Biochemist: The target is large ribosomal subunit protein bL9: MEVILKEDIETLGHRGDIVKVADGYGRNYLLPKKLAMEATAANKAVIEQMKASAVRRSAKEKAEAEQLVAQLDAVALVFERKVGDHDHLFGSVTSSDIAQQLEQQGFHIDRRKVQLEEPLKQTGEFLIPVKLHREVTAHVKVTVKGEETAA

The starting minibinder is: DAEVRRLARRMTARSARRALRILRRRVQRAIRRVPEEDWDELMRLLDRINAIEKALRIIERRLGISSQ

Predicted complex (target, then binder):
Amino acid sequence: MEVILKEDIETLGHRGDIVKVADGYGRNYLLPKKLAMEATAANKAVIEQMKASAVRRSAKEKAEAEQLVAQLDAVALVFERKVGDHDHLFGSVTSSDIAQQLEQQGFHIDRRKVQLEEPLKQTGEFLIPVKLHREVTAHVKVTVKGEETAA
Amino acid sequence: DAEVRRLARRMTARSARRALRILRRRVQRAIRRVPEEDWDELMRLLDRINAIEKALRIIERRLGISSQ
């Protein structure tokens, strides 16, 4: 008999999967335990529509993120910080600093999406990954340079 | 009287069929309103549809109505 799984079952499949099972297994275990339901033509159509909508939504989200990648790859952020010996900053440039500069340029990026393991503590040019989606990551050019010292 | 009782059971079955078809229509409308991520609600409503359709098949067979 065909059944639609109501939850993930390791030996059978995932929630929403339509699977063929032995009649006794379906009638005496899966259906009474509410682990599955009978697959009618109408129920299968509804399940497939729900799956298709989820796929379209995920694809739309990915496509929107990919459009943003082109914009972010063109962004160059410049930070001026006070420096000490050997081009080390007295402070740092953090993920929050990067997210704030991106916000000022019109990009609404959560600071947690900025993939910076440690704050930037020296001058230079850096490519900082920004995770826009599970499958989409942009790279923002960050330049850290010394400001003119008044001393 | 067996004939009277048989007629009364058929009339009761027709009333039950009508009620179940109304309920089926309500559940079908509710299914269209289920949010895309709410699998639990969708599965619950599909279970109700399956139960209603099983009951209708039994009643329609007893009334001699062709399945549609």
């Amino acid at each position: 008999m065909e059944v639609i799984l109501k939850e993930d079952i390791e030996t059978l499949g995932h929630r929403g999967d339509i699977v063929k099972v032995a009649d006794g297994y379906g009638r005496n275990y899966l259906l009474p335990k509410k682990l599955a339901m009978e697959a009618t033509a109408a129920n299968k159509a509804v399940i497939e529509q729900m799956k298709a909508s989820a796929v379209r939504r995920s694809a739309k989200e990915k496509a929107e993120a990919e459009q943003l990648v082109a914009q972010l790859d063109a962004v160059a952020l410049v930070f001026e910080r006070k420096v000490g010996d050997h081009d080390h900053l007295f402070g740092s440039v953090t993920s929050s600093d990067i997210a704030q500069q991106l916000e000022q340029q019109g990009f609404h990026i959560d600071r947690r999406k900025v993939q910076l393991e440690e704050p930037l503590k020296q001058t230079g040019e850096f490519l900082i990954p920004v995770k826009l989606h599970r499958e989409v990551t942009a790279h923002v050019k960050v330049t850290v340079k010394g400001e003119e010292t008044a001393a | 009287d067996a004939e009277v009782r048989r007629l009364a059971r058929r009339m009761t079955a027709r009333s039950a069929r009508r009620a179940l078809r109304i309920l089926r229509r309500r559940v079908q409308r509710a299914i269209r309103r289920v949010p895309e991520e709410d699998w639990d609600e969708l599965m619950r409503l599909l279970d109700r549809i399956n139960a209603i359709e099983k009951a209708l098949r039994i009643i329609e067979r007893r009334l001699g109505i062709s399945s549609q």

Structural biologist: Every structure and outcome here is a computed prediction, not a laboratory measurement.

Biochemist: Does E37R, in the binder's third helix, disrupt association with the target?

Structural biologist: No, predicted association is about the same, so the starting design remains the incumbent. Glu37 lies against target Arg57, where arginine would bring like charges together. However, this candidate cannot be placed with confidence, so the tie says little about that chemistry.

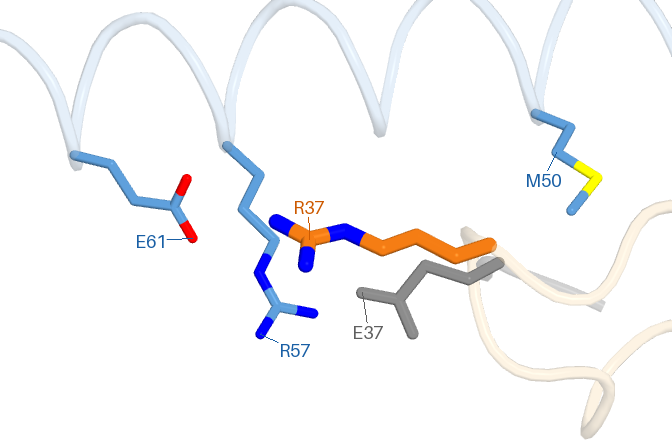
E37R near target Met50, Arg57 and Glu61, with the old side chain gray, the new one orange and target residues blue. Each close-up shows one of several predicted models, with close polar atoms joined by dashes; the text counts only contacts that most of the models share.

Biochemist: Will the target be bound less tightly after E37D?

Structural biologist: No, about as tightly in the prediction, and the swap is not kept. The shorter aspartate leaves target Arg57 and only grazes Met50, suggesting that Glu37's contact contributes little here.

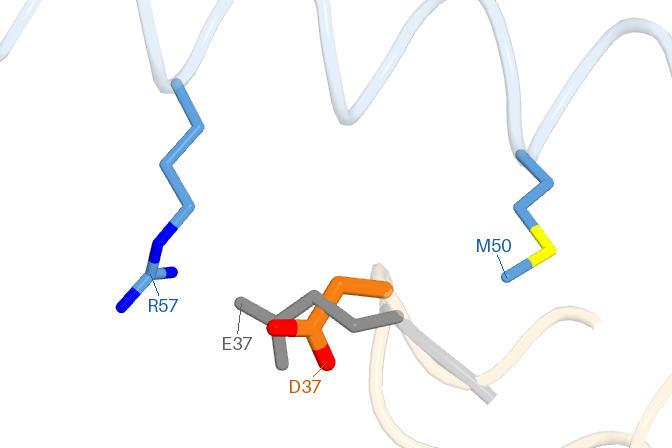
E37D with target Met50 and Arg57.

Biochemist: Characterise the binding outcome of E37D+L46V+N50L.

Structural biologist: Predicted binding is impaired, and the pose is uncertain. In the incumbent's third helix, Leu46 nestles among target Met37, Asn43, Val46 and Ile47, while Asn50 hydrogen-bonds to Asn43. Valine has less reach and leucine cannot make that bond. E37D alone is neutral, so suspicion falls on the other swaps, without separating them.

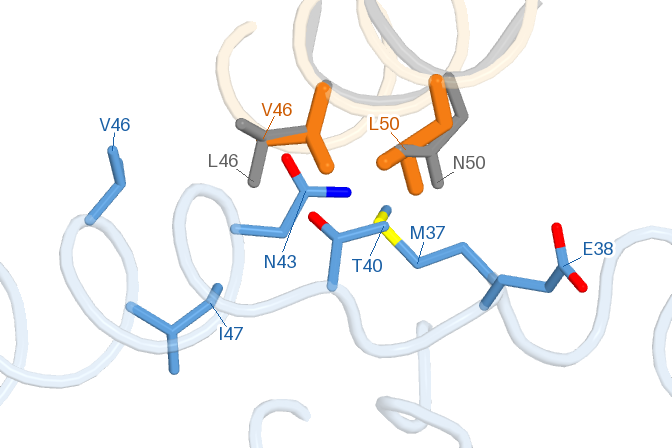
L46V+N50L laid onto the earlier pose, near target Met37, Asn43, Val46 and Ile47.

Biochemist: Is P35G likely to strengthen binding?

Structural biologist: Yes, the predicted gain is large, and this becomes the incumbent. Pro35, in the loop between the second and third helices, only brushes target Met50, and glycine makes no lasting contact. Elsewhere, binder Val27 now meets target Val46, and Ile31 meets Gln49 and Met50, although Leu46 leaves target Ile47 and Asn50 loses its hydrogen bond. A more flexible loop may let the second helix settle better.

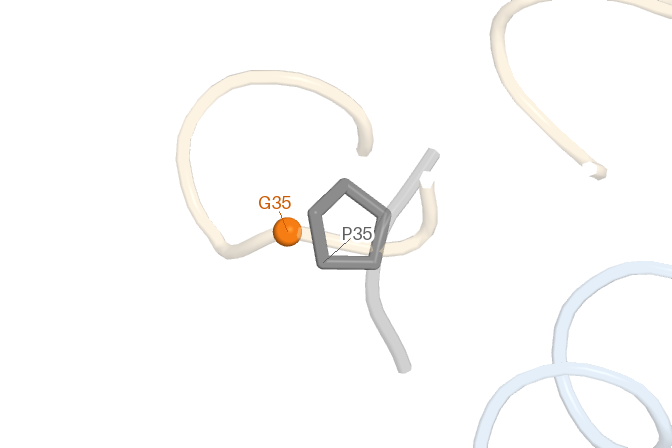
P35G, with the old binder laid onto the new pose and no target residue close enough to draw.

Biochemist: True or false: with R33E+D47Y+N50L, the binder no longer binds as well as the incumbent.

Structural biologist: True, it is predicted to bind less well. Arg33, in the second helix, loses a backbone hydrogen bond to target Arg57. Tyr47 gives up aspartate's salt bridge to target Lys6, instead lying against Lys6, Lys34 and Met37 and hydrogen-bonding to the Ala36 backbone. Leu50, like the asparagine, makes only glancing contact. The added surface apparently fails to repay the losses, but no single swap can be blamed.

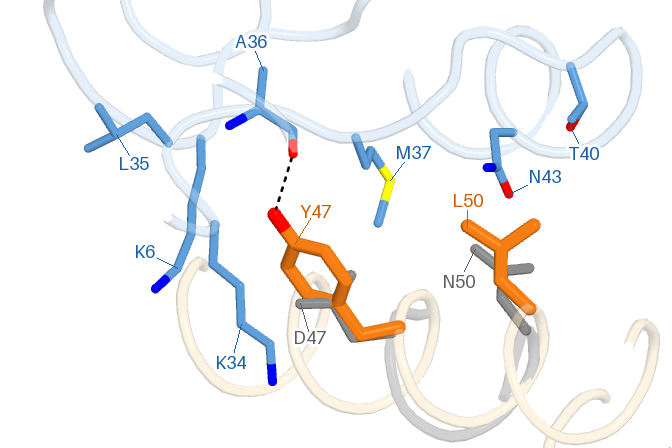
D47Y+N50L near target Lys6, Lys34, Ala36, Met37 and Asn43.

Biochemist: Does E36D lose or gain affinity relative to the incumbent?

Structural biologist: It loses a great deal of predicted affinity. Glu36, at the start of the third helix, forms a salt bridge with target Arg15, whereas aspartate pairs with Arg57 and touches Ala54. The new contacts of binder Val27 and Ile31 also disappear. In this setting, the shorter acid seems to favor a poorer seating.

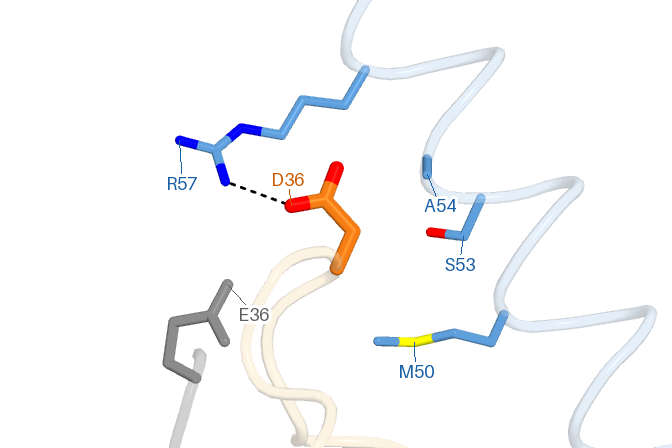
E36D near target Ala54 and Arg57, with the old binder laid onto the new pose.

Biochemist: Does M43F disrupt association?

Structural biologist: Yes, predicted association is weakened. Met43, in the third helix, sits against target Lys6, Met37 and Ile47. Phenylalanine keeps those and adds Ile4 and Arg15, but binder Val27 leaves target Val46, and Ile31 slips from Gln49 and Met50 to Val46. With this backbone, accommodating the ring may cost the second helix its fit.

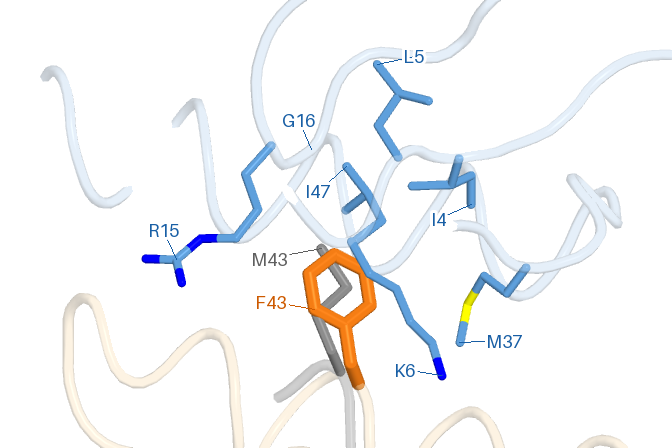
M43F among target Ile4, Lys6, Arg15, Met37 and Ile47.

Biochemist: Will the target be bound less tightly after R33W+D38E+D40I?

Structural biologist: Yes, less tightly according to the model. Trp33 lacks the backbone hydrogen bond to target Arg57. In the third helix, Glu38 loses aspartate's faint touch on target Met50, and Ile40 cannot keep the salt bridge to Arg15. The lost polar contacts are plausible causes, though their shares are unknown.

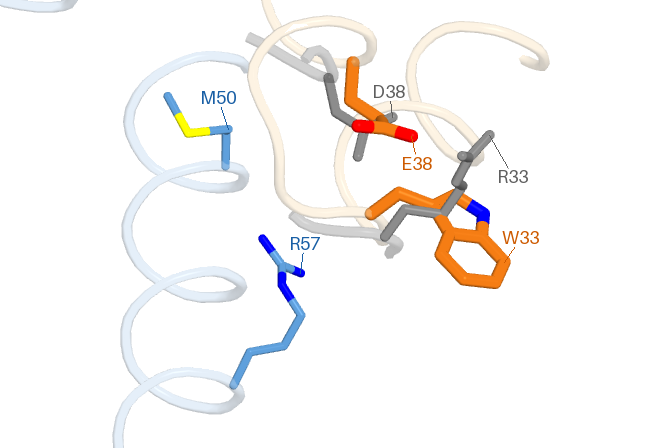
R33W+D38E with target Met50 and Arg57.

Biochemist: What is the binding outcome of L42D?

Structural biologist: Predicted binding is severely impaired. Leu42, in the third helix, covers target Val46 and Met50. Aspartate retains only Met50, and the pose shifts, undoing the packing of binder Val27 and Ile31. A charge is probably costly to bury against this greasy patch.

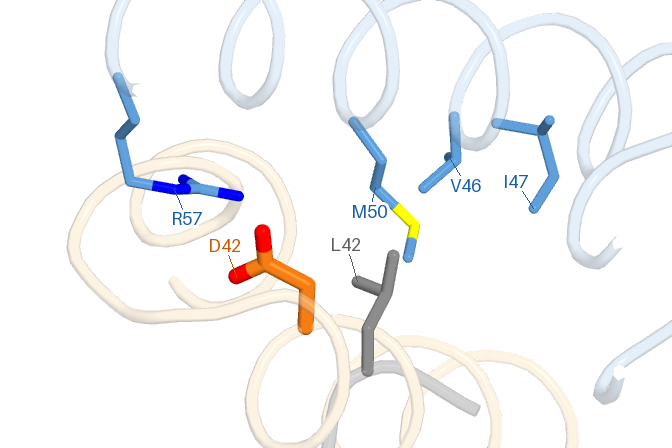
L42D near target Val46, Ile47, Met50 and Arg57.

Biochemist: Is I31M, in the second helix, likely to strengthen binding?

Structural biologist: No, it is predicted to weaken it sharply. Ile31 rests on target Gln49 and Met50, while methionine trades Met50 for Val46, and binder Arg33 loses its backbone bond to target Arg57. Being hydrophobic is apparently insufficient, and isoleucine's compact, branched shape may matter.

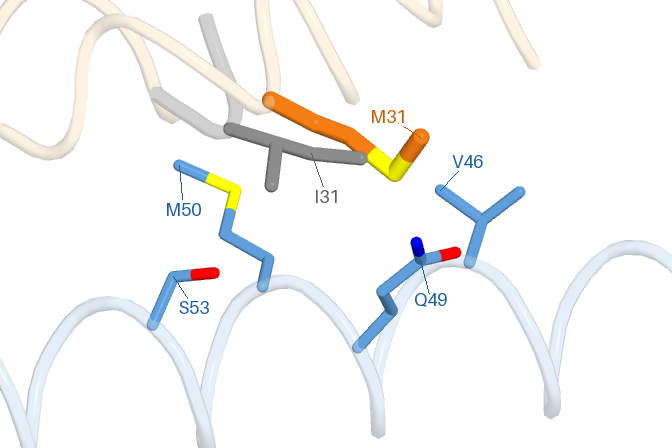
I31M with target Val46, Gln49, Met50 and Ser53.

Biochemist: True or false: M43E binds less well than the incumbent.

Structural biologist: True, far less well in the prediction, with no reliable placement. Target Lys6 might seem to invite an acid, but Met43 also contacts Met37 and Ile47, which probably need a nonpolar partner.

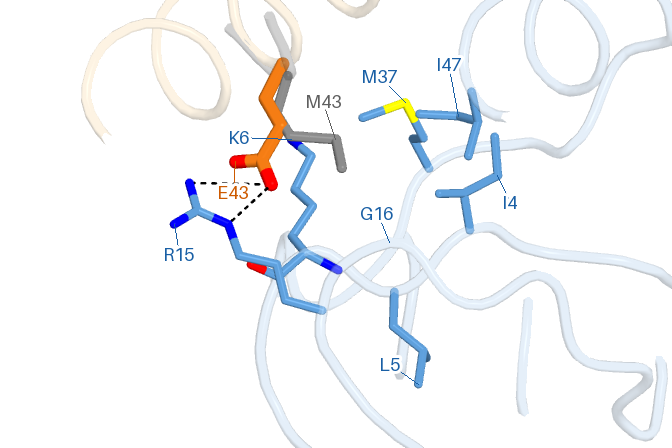
M43E near target Lys6, Arg15, Met37 and Ile47.

Biochemist: Does D40Q lose or gain affinity?

Structural biologist: It loses predicted affinity. Neutral glutamine drops Asp40's salt bridge to target Arg15 and finds no stable partner. Binder Val34 also leaves target Ser53 and Ala54, and Trp39 leaves Lys51. The charge seems to help hold this particular arrangement.

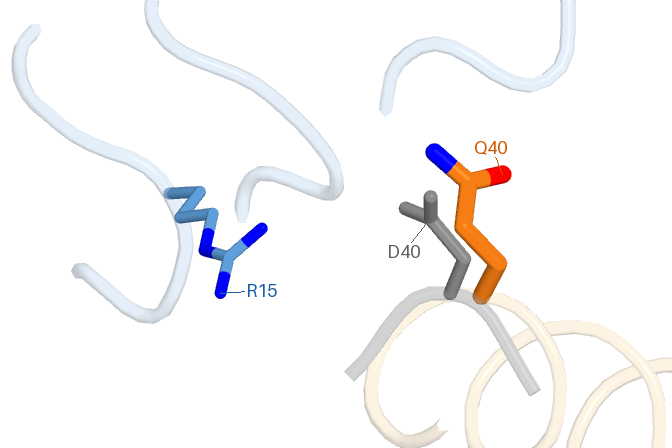
D40Q with target Arg15.

Biochemist: Does T12S+V34G+M43F disrupt association?

Structural biologist: No, predicted association is strongly promoted, making this the incumbent, with P35G retained. Loop position 12 makes no steady contact before or after. Val34, in the loop preceding the third helix, presses against target Met50, Ser53, Ala54 and Arg57, which glycine merely skims. Phe43 keeps methionine's partners and adds target Arg15. Binder Asn50 regains its bond to target Asn43, while Asp40 loses its salt bridge.

Since M43F alone does worse, context matters. Adjacent glycines may let the ring fit without unseating the second helix, but no candidate isolates V34G or T12S.

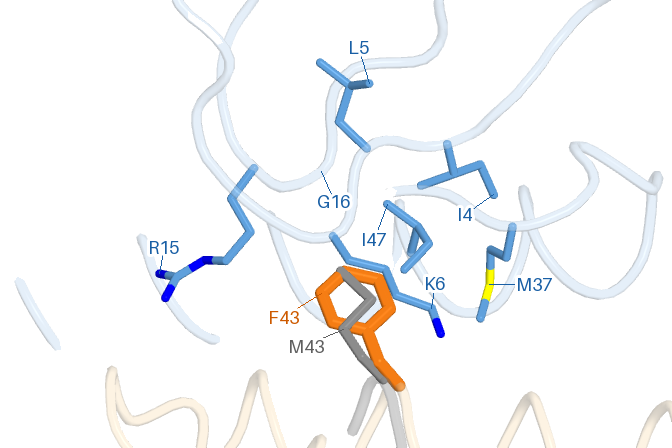
M43F surrounded by target Lys6, Arg15, Met37 and Ile47.

Biochemist: Will the target be bound less tightly after W39I?

Structural biologist: Yes, modelled binding is looser. Trp39, in the third helix, spans target Arg15, Met50 and Lys51, and isoleucine falls short of Lys51. Binder Asp40 takes over from Glu36 in pairing with target Arg15, and Asn50's bond goes. The broad ring probably bridges this site better than a small aliphatic group.

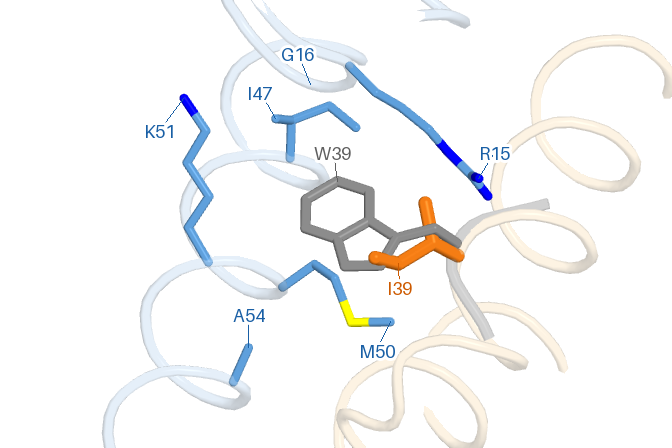
W39I near target Arg15, Met50 and Lys51.

Biochemist: Characterise the outcome of E36D on this incumbent.

Structural biologist: Predicted binding is essentially unchanged, so Glu36 stays. This time aspartate preserves the salt bridge to target Arg15. Given the earlier heavy loss, keeping that pairing seems more important than side-chain length itself, and the altered loop may now permit it.

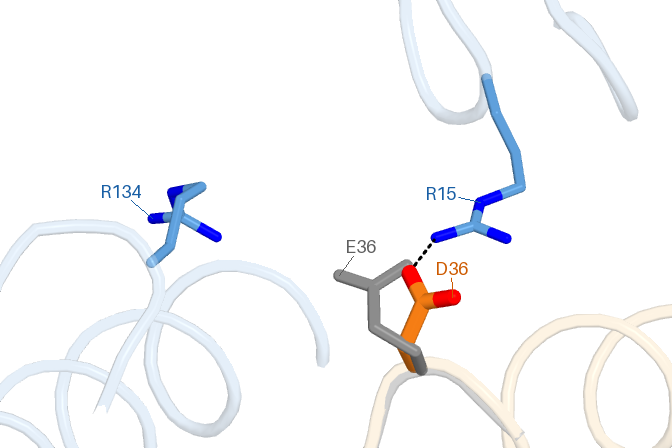
E36D with target Arg15 and Arg134.

Biochemist: Is R32M likely to strengthen binding?

Structural biologist: No, it is predicted to be neutral and is not adopted. Either side chain at this second-helix position only brushes target Ser53. Binder Asn50 loses its hydrogen bond without evident cost, suggesting that bond is dispensable.

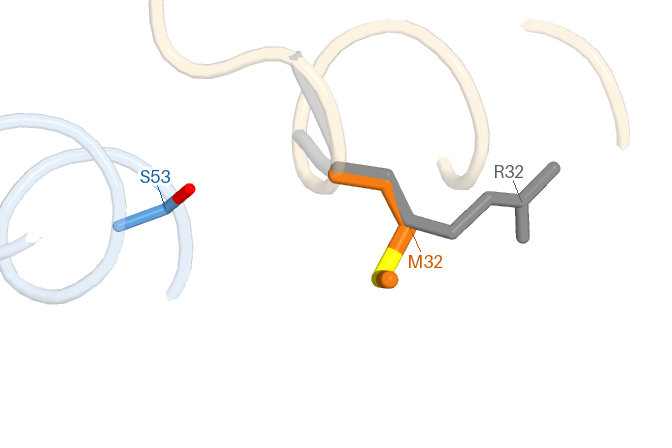
R32M with target Ser53.

Biochemist: True or false: F43R binds less well than the incumbent.

Structural biologist: True, and the predicted loss is large. Arginine keeps contact with target Lys6 but abandons Arg15, Met37 and Ile47. It places a positive charge near basic residues and leaves the hydrophobic ones uncovered. With glutamate also faring badly, this site appears to resist either charge.

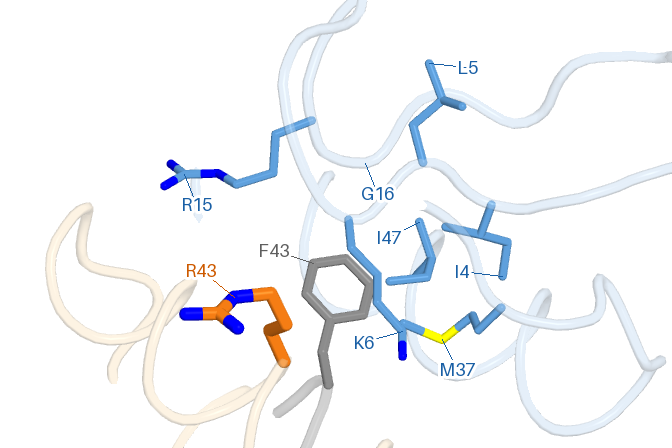
F43R near target Lys6, Arg15, Met37 and Ile47.

Biochemist: Does I31V+R33K+W39L lose or gain affinity?

Structural biologist: It loses heavily in predicted affinity. Val31 preserves the contacts with target Gln49 and Met50 and a backbone bond to Ser53, and Lys33 preserves the backbone bond to Arg57. Leu39 keeps only target Arg15, losing Met50 and Lys51, and binder Glu36 again yields its salt bridge to Asp40. Removing tryptophan is the likeliest cause, echoing W39I, though the other swaps may contribute.

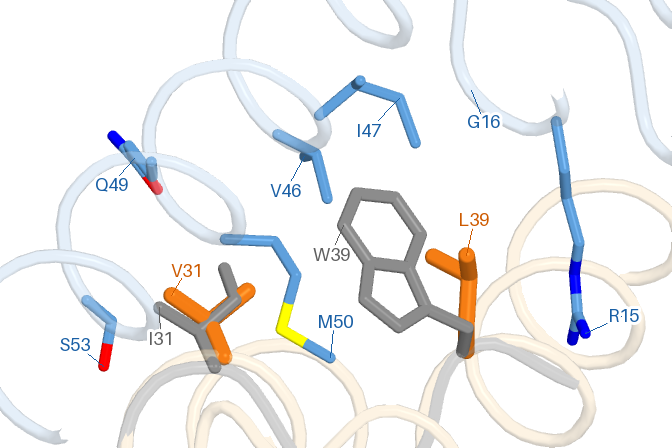
I31V+W39L near target Arg15, Gln49, Met50 and Ser53.

Biochemist: Does K54E disrupt association?

Structural biologist: No, predicted association is unaffected, and the incumbent stands. Lys54, farther along the third helix, hardly touches target Glu38, and glutamate makes no persistent contact. Asn50's bond again disappears. The position is probably too peripheral for its charge to matter.

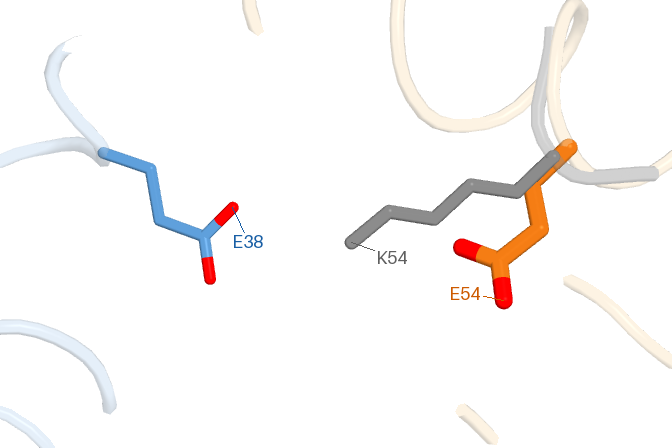
K54E with target Glu38.

Biochemist: Which design is best overall?

Structural biologist: The one carrying T12S+V34G+P35G+M43F, which has a confidently modelled interface and is predicted to bind far better than the start: DAEVRRLARRMSARSARRALRILRRRVQRAIRRGGEEDWDELFRLLDRINAIEKALRIIERRLGISSQ

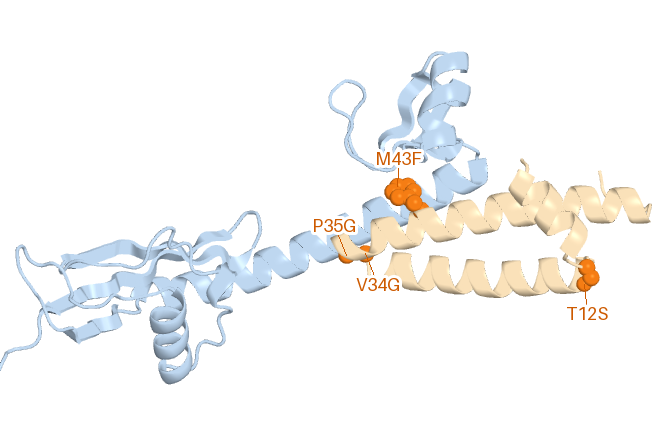
The final complex, with the target pale blue, the binder pale orange and side chains that differ from the start as orange spheres.

Biochemist: What does this target want from a binder?

Structural biologist: The predictions favor nonpolar cover for the target helix bearing Val46, Ile47 and Met50, and for nearby Met37. The binder supplies it through Val27, branched Ile31, Leu42 and Leu46, with broad Trp39 reaching from target Arg15 to Lys51. Binder position 43 wants a sizeable hydrophobic group, with phenylalanine favored only alongside the V34G and T12S swaps. Glycine at 35 helps, probably by freeing the loop.

Around that core, the predictions favor acids facing the target's basic residues: binder Glu36 with Arg15, Asp47 with Lys6, and Glu37 and Asp38 with Arg57, though not every pairing is shown to be necessary. The binder's backbone at 31 and 33 adds hydrogen bonds to target Ser53 and Arg57, while positions 32 and 54 tolerate the swaps tried.

The predictions argue against an acid at binder position 42, either charge at 43, smaller aliphatic residues at 39 and methionine at 31. Extra local contacts are also a poor bargain when they unseat the second helix.